Researcher: The target is UPF0213 protein C7433_102344: MSQHWQLYLIKTAAGLLYTGITTDVTRRLAQHECGRGARALRGKGPLALVYACAAGDRAQASRLEYQVKQLPRQRKLQLVAEQPQSLETWLSAVR

The starting nanobody, numbered sequentially like the target, is: QLQLVESGGGLVQAGGSMRLSCAASGSIIPYIVGWHRQAPGKQRELVAAILGGLANYDDSVKGRFTISRDNTKNTVYLQMNSLKVEDTAVYYCARSVGGLYYFDYWGQGTQVTVSS

Predicted structure:
Amino acid sequence: MSQHWQLYLIKTAAGLLYTGITTDVTRRLAQHECGRGARALRGKGPLALVYACAAGDRAQASRLEYQVKQLPRQRKLQLVAEQPQSLETWLSAVR
Amino acid sequence: QLQLVESGGGLVQAGGSMRLSCAASGSIIPYIVGWHRQAPGKQRELVAAILGGLANYDDSVKGRFTISRDNTKNTVYLQMNSLKVEDTAVYYCARSVGGLYYFDYWGQGTQVTVSS
């Protein structure tokens, strides 16, 4: 029912990886591009959506967001390179 | 130099199924890959798109079409079930770097014809 949250990663022109959650990635990306989204992304365009996945309800999405934000940059780059269908499975796998 | 090549199209009866493939000569990671279609006399429309673990579909195909990706084969698929005559179109594979509004590399297309 309320399991329509999405987790996404955006790459800035300078290569910064931004992690977020939303119920509509397309709308949220448009908000970031026009400067109505996250302050950290203002003026950082062009922005590229480099990963997205279903993230369940708000609580699950928040847990996943926290876990991804805690990853070192190298592991975030690995996440983007591997494009896993299940983020939870990827996060739990032995590296 | 990225090249996208569609295959799998042809003639199928209404109610039938068909799978389209889009093979890429270069990396499609980490890019959005979408299937578009253009019916005779109509504007080209996005049918389905995939990035990571997320797929989006046009309302007219939800529940009937499934987009998927095999990263080991650098290939994106469109499984089309319960086909209708209205699905008749040329289907194009395309890549985008930043959203669903601009696709910068396009395949040549594959014809899908659904007969009643």

Modeller: All effects on binding are estimated from computed structures, and none has been tested experimentally.

Researcher: What does mutating the binder's glycine 98 to serine do?

Modeller: The modelled interaction gets much stronger, making this the current lead. In CDR3, Gly98 grazes target Leu29, Glu33, Leu47, Ala48 and Leu49, while Ser98 only brushes Ala48. These contacts don't explain the gain; replacing flexible glycine may steady the loop.

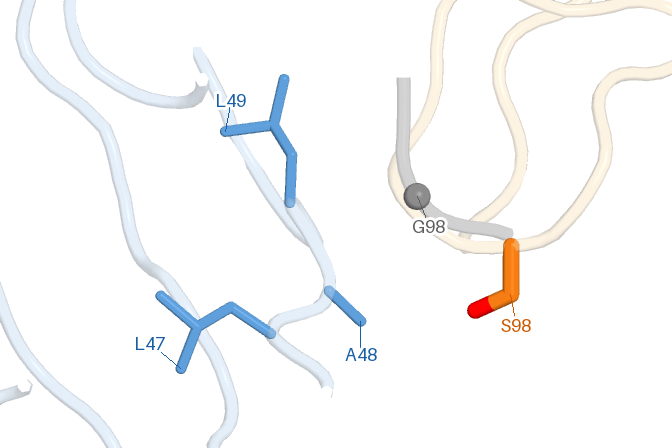
Glycine 98 to serine, with the old side chain gray, the new one orange, and target Leu47, Ala48 and Leu49 blue. Dashes in these pictures mark polar contacts in a single prediction; some don't hold up in repeat predictions, and the text doesn't count them.

Researcher: Keeping Ser98, what about isoleucine 32 to proline in CDR1?

Modeller: Predicted affinity is about the same, so the lead stands. Ile32 has no consistent target contact, and Pro32 just grazes target Leu49, while binder Ile29 loses its packing against target Gln83.

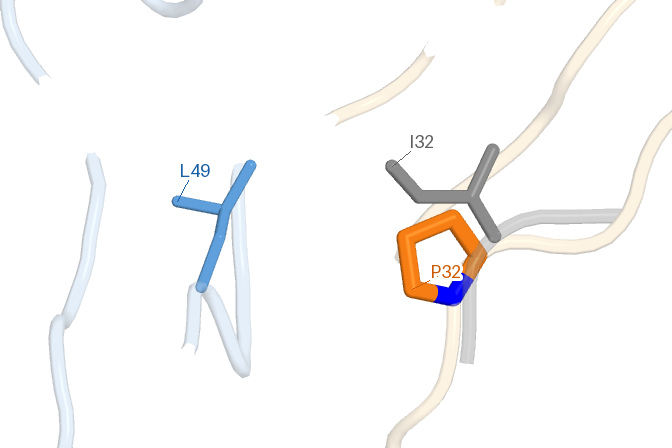
Isoleucine 32 to proline, with target Leu49.

Researcher: And serine 98 to asparagine?

Modeller: The modelled interaction is essentially unchanged, and Ser98 stays. Asn98 trades a faint contact with target Ala48 for faint ones with Leu29 and Leu47. That fits the idea that restraining this backbone matters more than the particular side chain.

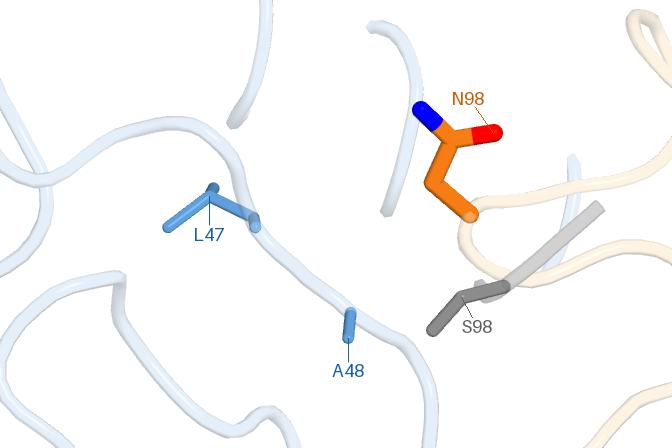
Serine 98 to asparagine, with target Leu47 and Ala48.

Researcher: What if a design combines isoleucine 29 to leucine, leucine 51 to isoleucine, glycine 52 to threonine and leucine 54 to isoleucine?

Modeller: That is expected to reduce affinity greatly. In the current lead, CDR1's Ile29 rests against target Ala81 and Gln83. In CDR2, Leu51 covers target strand residues Leu49, Val50 and Tyr51, and Gly52's backbone hydrogen-bonds to target Gln83. Binder Leu54 meets target Gln6, Ala52 and Cys53, pairing backbones with Ala52. The variant cannot be placed reliably, and no single mutation can be blamed.

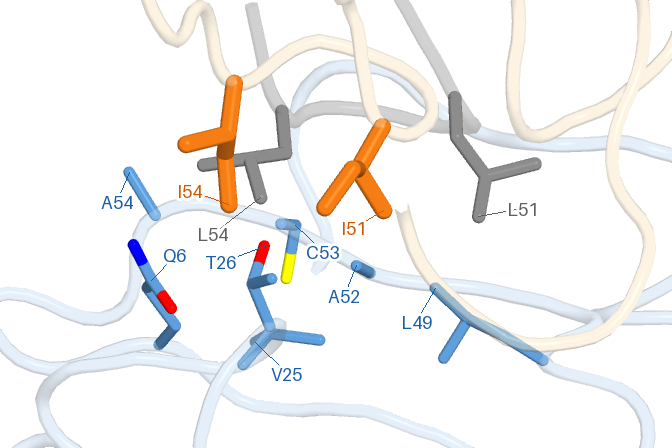
Leucine 54 to isoleucine and leucine 51 to isoleucine, with target Gln6, Leu49, Ala52 and Cys53.

Researcher: How about proline 30 to phenylalanine, leucine 51 to glycine, glycine 52 to phenylalanine and serine 98 to histidine?

Modeller: The modelled interaction gets far weaker. The lead's Pro30 sits against target Val50 and Val80. Enlarging it and Gly52 while removing Leu51's side chain may spoil the hydrophobic fit, though the new contacts are uncertain.

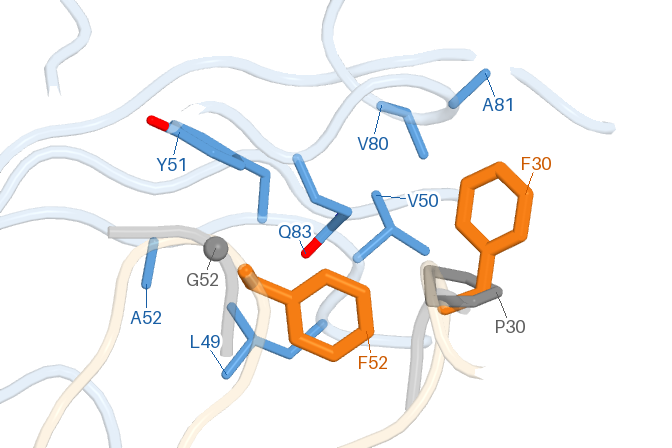
Glycine 52 to phenylalanine and proline 30 to phenylalanine, overlaid on the lead's pose, with target Val50, Val80 and Gln83.

Researcher: Leucine 51 to tyrosine, glycine 52 to asparagine, glycine 53 to methionine and tyrosine 101 to threonine?

Modeller: Expected affinity drops sharply. In the lead, Gly53 makes backbone hydrogen bonds with target Ala52 and Pro84, and Tyr101 brushes target Thr26. No dependable arrangement emerges for the variant, perhaps because added bulk keeps CDR2 from approaching the strand.

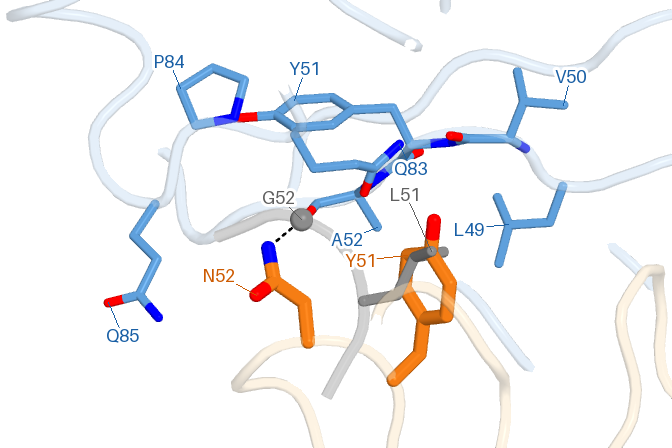
Leucine 51 to tyrosine and glycine 52 to asparagine, with target Leu49 through Ala52 and Gln83.

Researcher: What follows from isoleucine 50 to valine, leucine 51 to alanine, leucine 100 to proline and tyrosine 101 to isoleucine?

Modeller: A much weaker modelled interaction, with no trustworthy placement. The lead's Ile50 and Leu100 lack stable target contacts and Tyr101's is marginal, so shortening the well-packed Leu51 is a plausible cause.

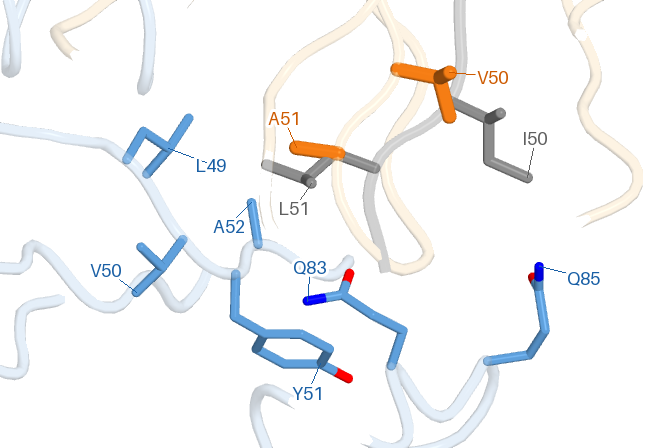
Leucine 51 to alanine and isoleucine 50 to valine, with target Leu49 through Ala52.

Researcher: And leucine 51 to alanine alone?

Modeller: That suffices to reduce predicted affinity greatly and leave the binder's placement uncertain. Alanine's methyl group is probably too short to cover target Leu49, Val50 and Tyr51 as leucine does.

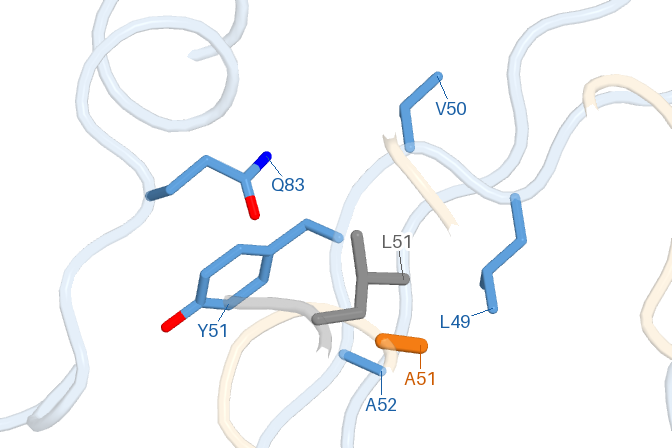
Leucine 51 to alanine, with target Leu49, Val50 and Tyr51.

Researcher: What about isoleucine 29 to threonine, leucine 51 to methionine, glycine 53 to tyrosine and leucine 54 to threonine?

Modeller: The modelled interaction weakens severely. The new contacts can't be read reliably, but binder Gly53 and Leu54 both pair with target Ala52's backbone in the lead. A large ring beside a shorter, polar side chain could disturb that pairing and the surrounding packing.

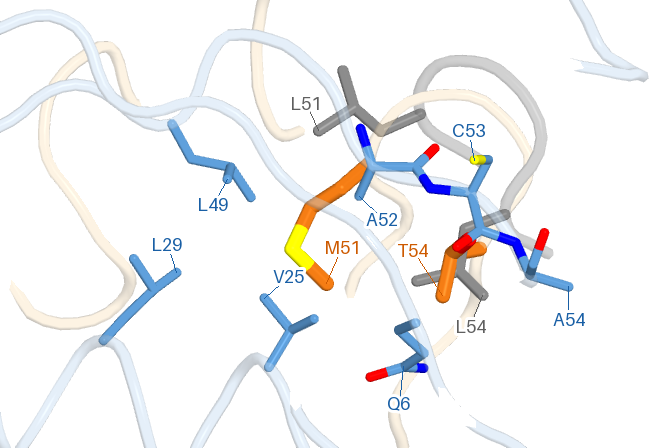
Leucine 54 to threonine and leucine 51 to methionine, with target Gln6, Leu49, Ala52 and Cys53.

Researcher: Glycine 53 to phenylalanine by itself?

Modeller: It is expected to reduce affinity substantially. Glycine lets the binder's backbone reach target Ala52 and Pro84, whereas phenylalanine yields no convincing complex. The position probably needs glycine's small size or flexibility.

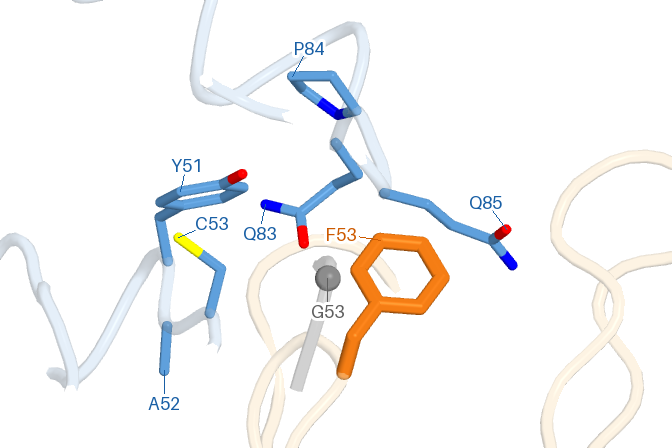
Glycine 53 to phenylalanine, with target Ala52, Gln83 and Pro84.

Researcher: Next door, glycine 52 to tyrosine?

Modeller: Predicted binding is far weaker. Gly52's backbone bonds to target Gln83, and a ring may not fit that close approach, although the variant's geometry is too uncertain to show this.

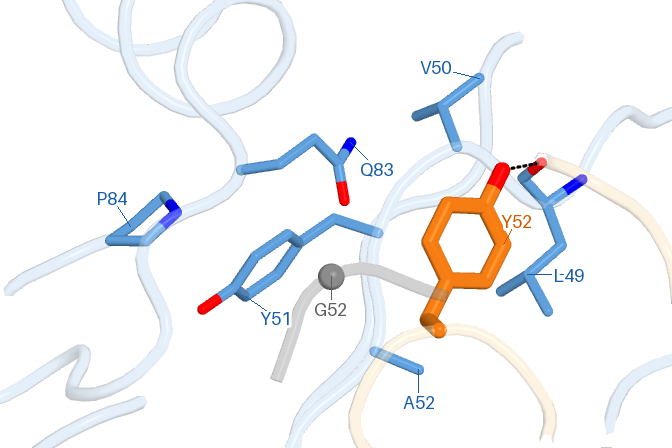
Glycine 52 to tyrosine, with target Tyr51, Ala52 and Gln83.

Researcher: And glycine 52 to phenylalanine?

Modeller: The modelled interaction again gets much weaker. Phe52 lies against target Leu49 through Ala52 and Gln83, but the hydrogen bond to Gln83 disappears and the binder shifts. Its Leu54 gains target Ala54, while its Pro30 loses target Val50 and Val80, and its Leu51 loses Val50. The ring seems to make contacts by displacing its neighbours.

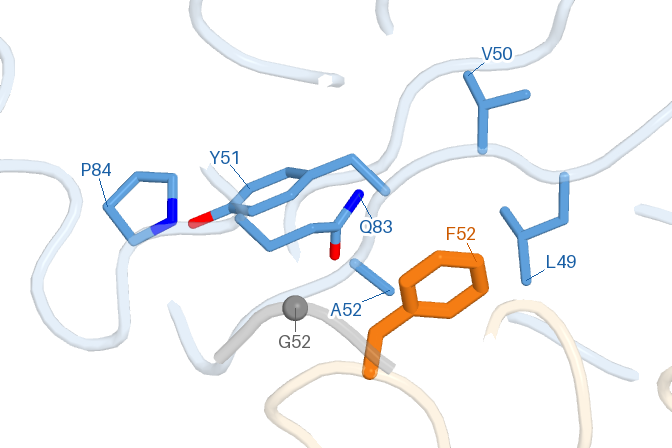
Glycine 52 to phenylalanine, with target Leu49 through Ala52 and Gln83.

Researcher: How does a design fare with isoleucine 50 to methionine, leucine 51 to phenylalanine, serine 98 to glycine and glycine 99 to leucine?

Modeller: Affinity is expected to fall steeply, and the binding geometry is unresolved. This undoes the favourable Ser98, puts a ring in Leu51's place and enlarges Gly99, which skims target Leu29 and Ala48. Any of these could contribute.

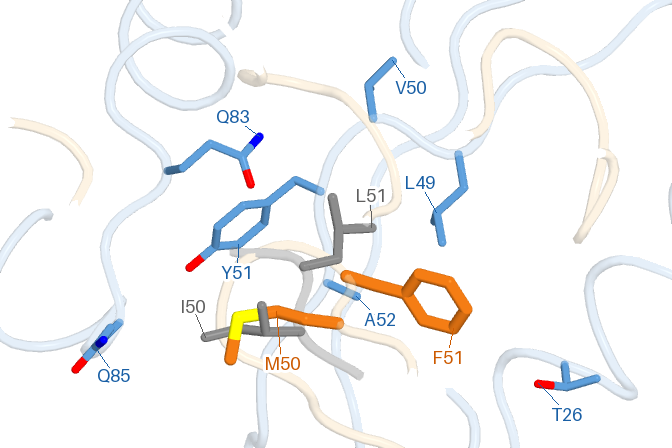
Leucine 51 to phenylalanine and isoleucine 50 to methionine, with target Leu49 through Ala52.

Researcher: What about asparagine 56 to threonine in CDR2?

Modeller: It is expected to enhance affinity, so Thr56 joins Ser98 in the current lead. Neither asparagine nor threonine consistently touches the target, leaving the gain unexplained by contacts.

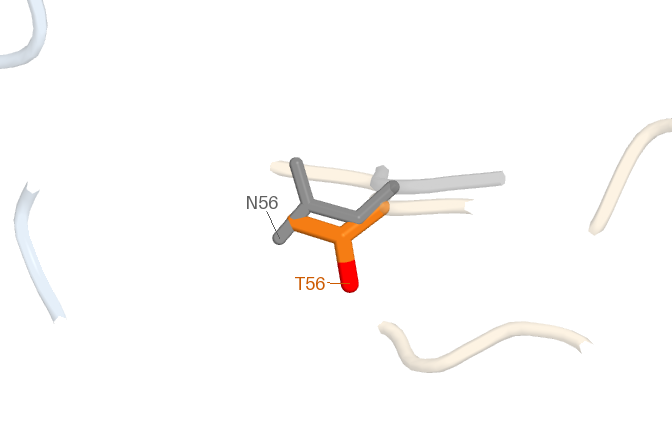
Asparagine 56 to threonine, with no target residue close enough to draw.

Researcher: From there, leucine 51 to valine, glycine 52 to serine, glycine 53 to tyrosine and leucine 54 to isoleucine?

Modeller: The modelled interaction becomes far weaker. Val51 keeps target Leu49 but loses Val50 and Tyr51. Ser52 hydrogen-bonds to target Ala52 and Gln83, as does Tyr53, which also leans on Pro84 and Gln85. Ile54 trades target Val25 for Ala54 and loses its backbone bond to Ala52. The binder shifts, its Ile29 leaving target Ala81 and its Leu100 reaching target Thr26. The added hydrogen bonds apparently cannot make up for the original fit.

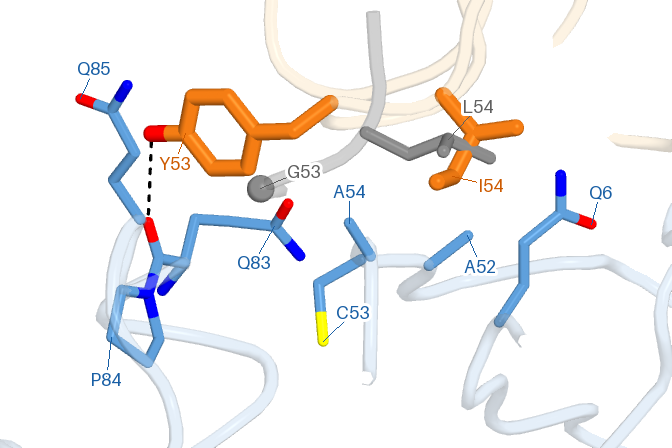
Leucine 54 to isoleucine and glycine 53 to tyrosine, with target Gln6, Ala52, Gln83 and Pro84.

Researcher: What does proline 30 to leucine do in CDR1?

Modeller: It is expected to reduce affinity greatly. Pro30 nestles against target Val50 and Val80, but with leucine the binder finds no reliable position. Proline's compact, rigid ring may suit this spot better than a longer hydrophobic chain.

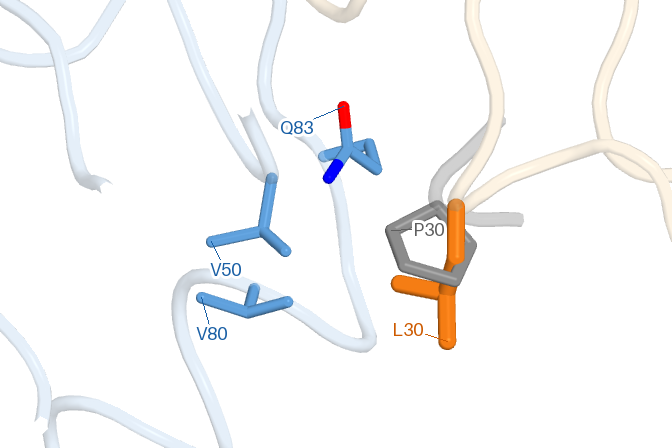
Proline 30 to leucine, with target Val50, Val80 and Gln83.

Researcher: And isoleucine 29 to threonine, valine 33 to methionine, leucine 51 to isoleucine and leucine 100 to arginine?

Modeller: Together they strengthen the modelled interaction, and all enter the current lead. Thr29 keeps target Gln83 but gives up Ala81, and Met33, like valine, makes no lasting contact. Ile51 preserves the hydrophobic packing against target Leu49, Val50 and Tyr51. Where Leu100 only grazes target Glu33 and Leu47, Arg100 settles against Glu33, plausibly helped by their opposite charges. Binder Tyr101 gains target Leu49, while binder Pro30 loses target Val50. No mutation can be credited individually.

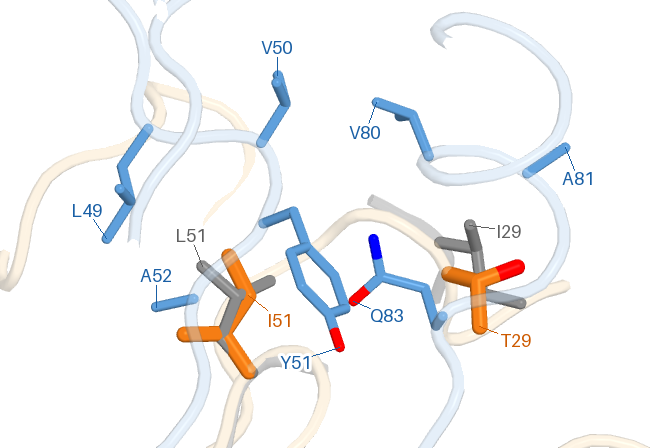
Leucine 51 to isoleucine and isoleucine 29 to threonine, with target Leu49, Val50, Tyr51, Ala81 and Gln83.

Researcher: How about tyrosine 101 to phenylalanine in CDR3?

Modeller: The modelled interaction gets weaker, so Tyr101 stays. Phe101 retains tyrosine's packing against target Thr26 and Leu49 and adds Val25, while binder Pro30 regains target Val50. These contacts don't explain why removing the hydroxyl hurts.

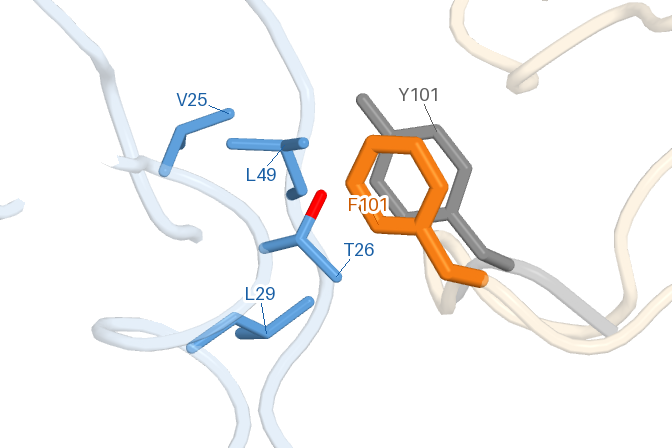
Tyrosine 101 to phenylalanine, with target Val25, Thr26 and Leu49.

Researcher: Which design comes out best overall?

Modeller: The one carrying Thr29, Met33, Ile51, Thr56, Ser98 and Arg100. Its interface is confidently modelled, with far stronger predicted binding than the start. Its sequence is: QLQLVESGGGLVQAGGSMRLSCAASGSITPYIMGWHRQAPGKQRELVAAIIGGLATYDDSVKGRFTISRDNTKNTVYLQMNSLKVEDTAVYYCARSVSGRYYFDYWGQGTQVTVSS

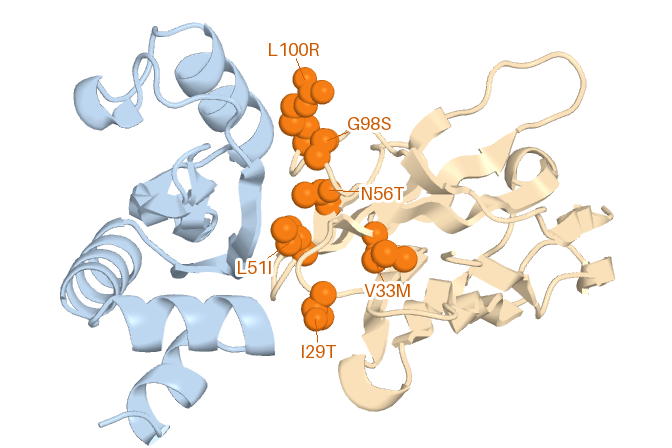
The final complex, with the target pale blue, the binder pale orange and side chains that differ from the start as orange spheres.

Researcher: So what does this target want from a binder?

Modeller: The predictions favour CDR2 lying close along the target strand from Leu49 to Cys53. That means leucine or isoleucine at binder position 51, glycines at 52 and 53 whose backbones bond to target Gln83 and Ala52 respectively, and Leu54 for both packing and backbone pairing. Alongside, binder Pro30 meets target Val80, while binder Thr29 and framework Arg69 engage target Gln83.

In CDR3, they favour serine or asparagine over glycine at 98, and tyrosine over phenylalanine at 101. The best design also pairs Gly99's backbone with target Leu49 and sets Arg100 against target Glu33. Binder Thr56 helps without steady contact. The predictions argue against aromatic rings at 52 or 53, alanine at 51 and leucine at 30.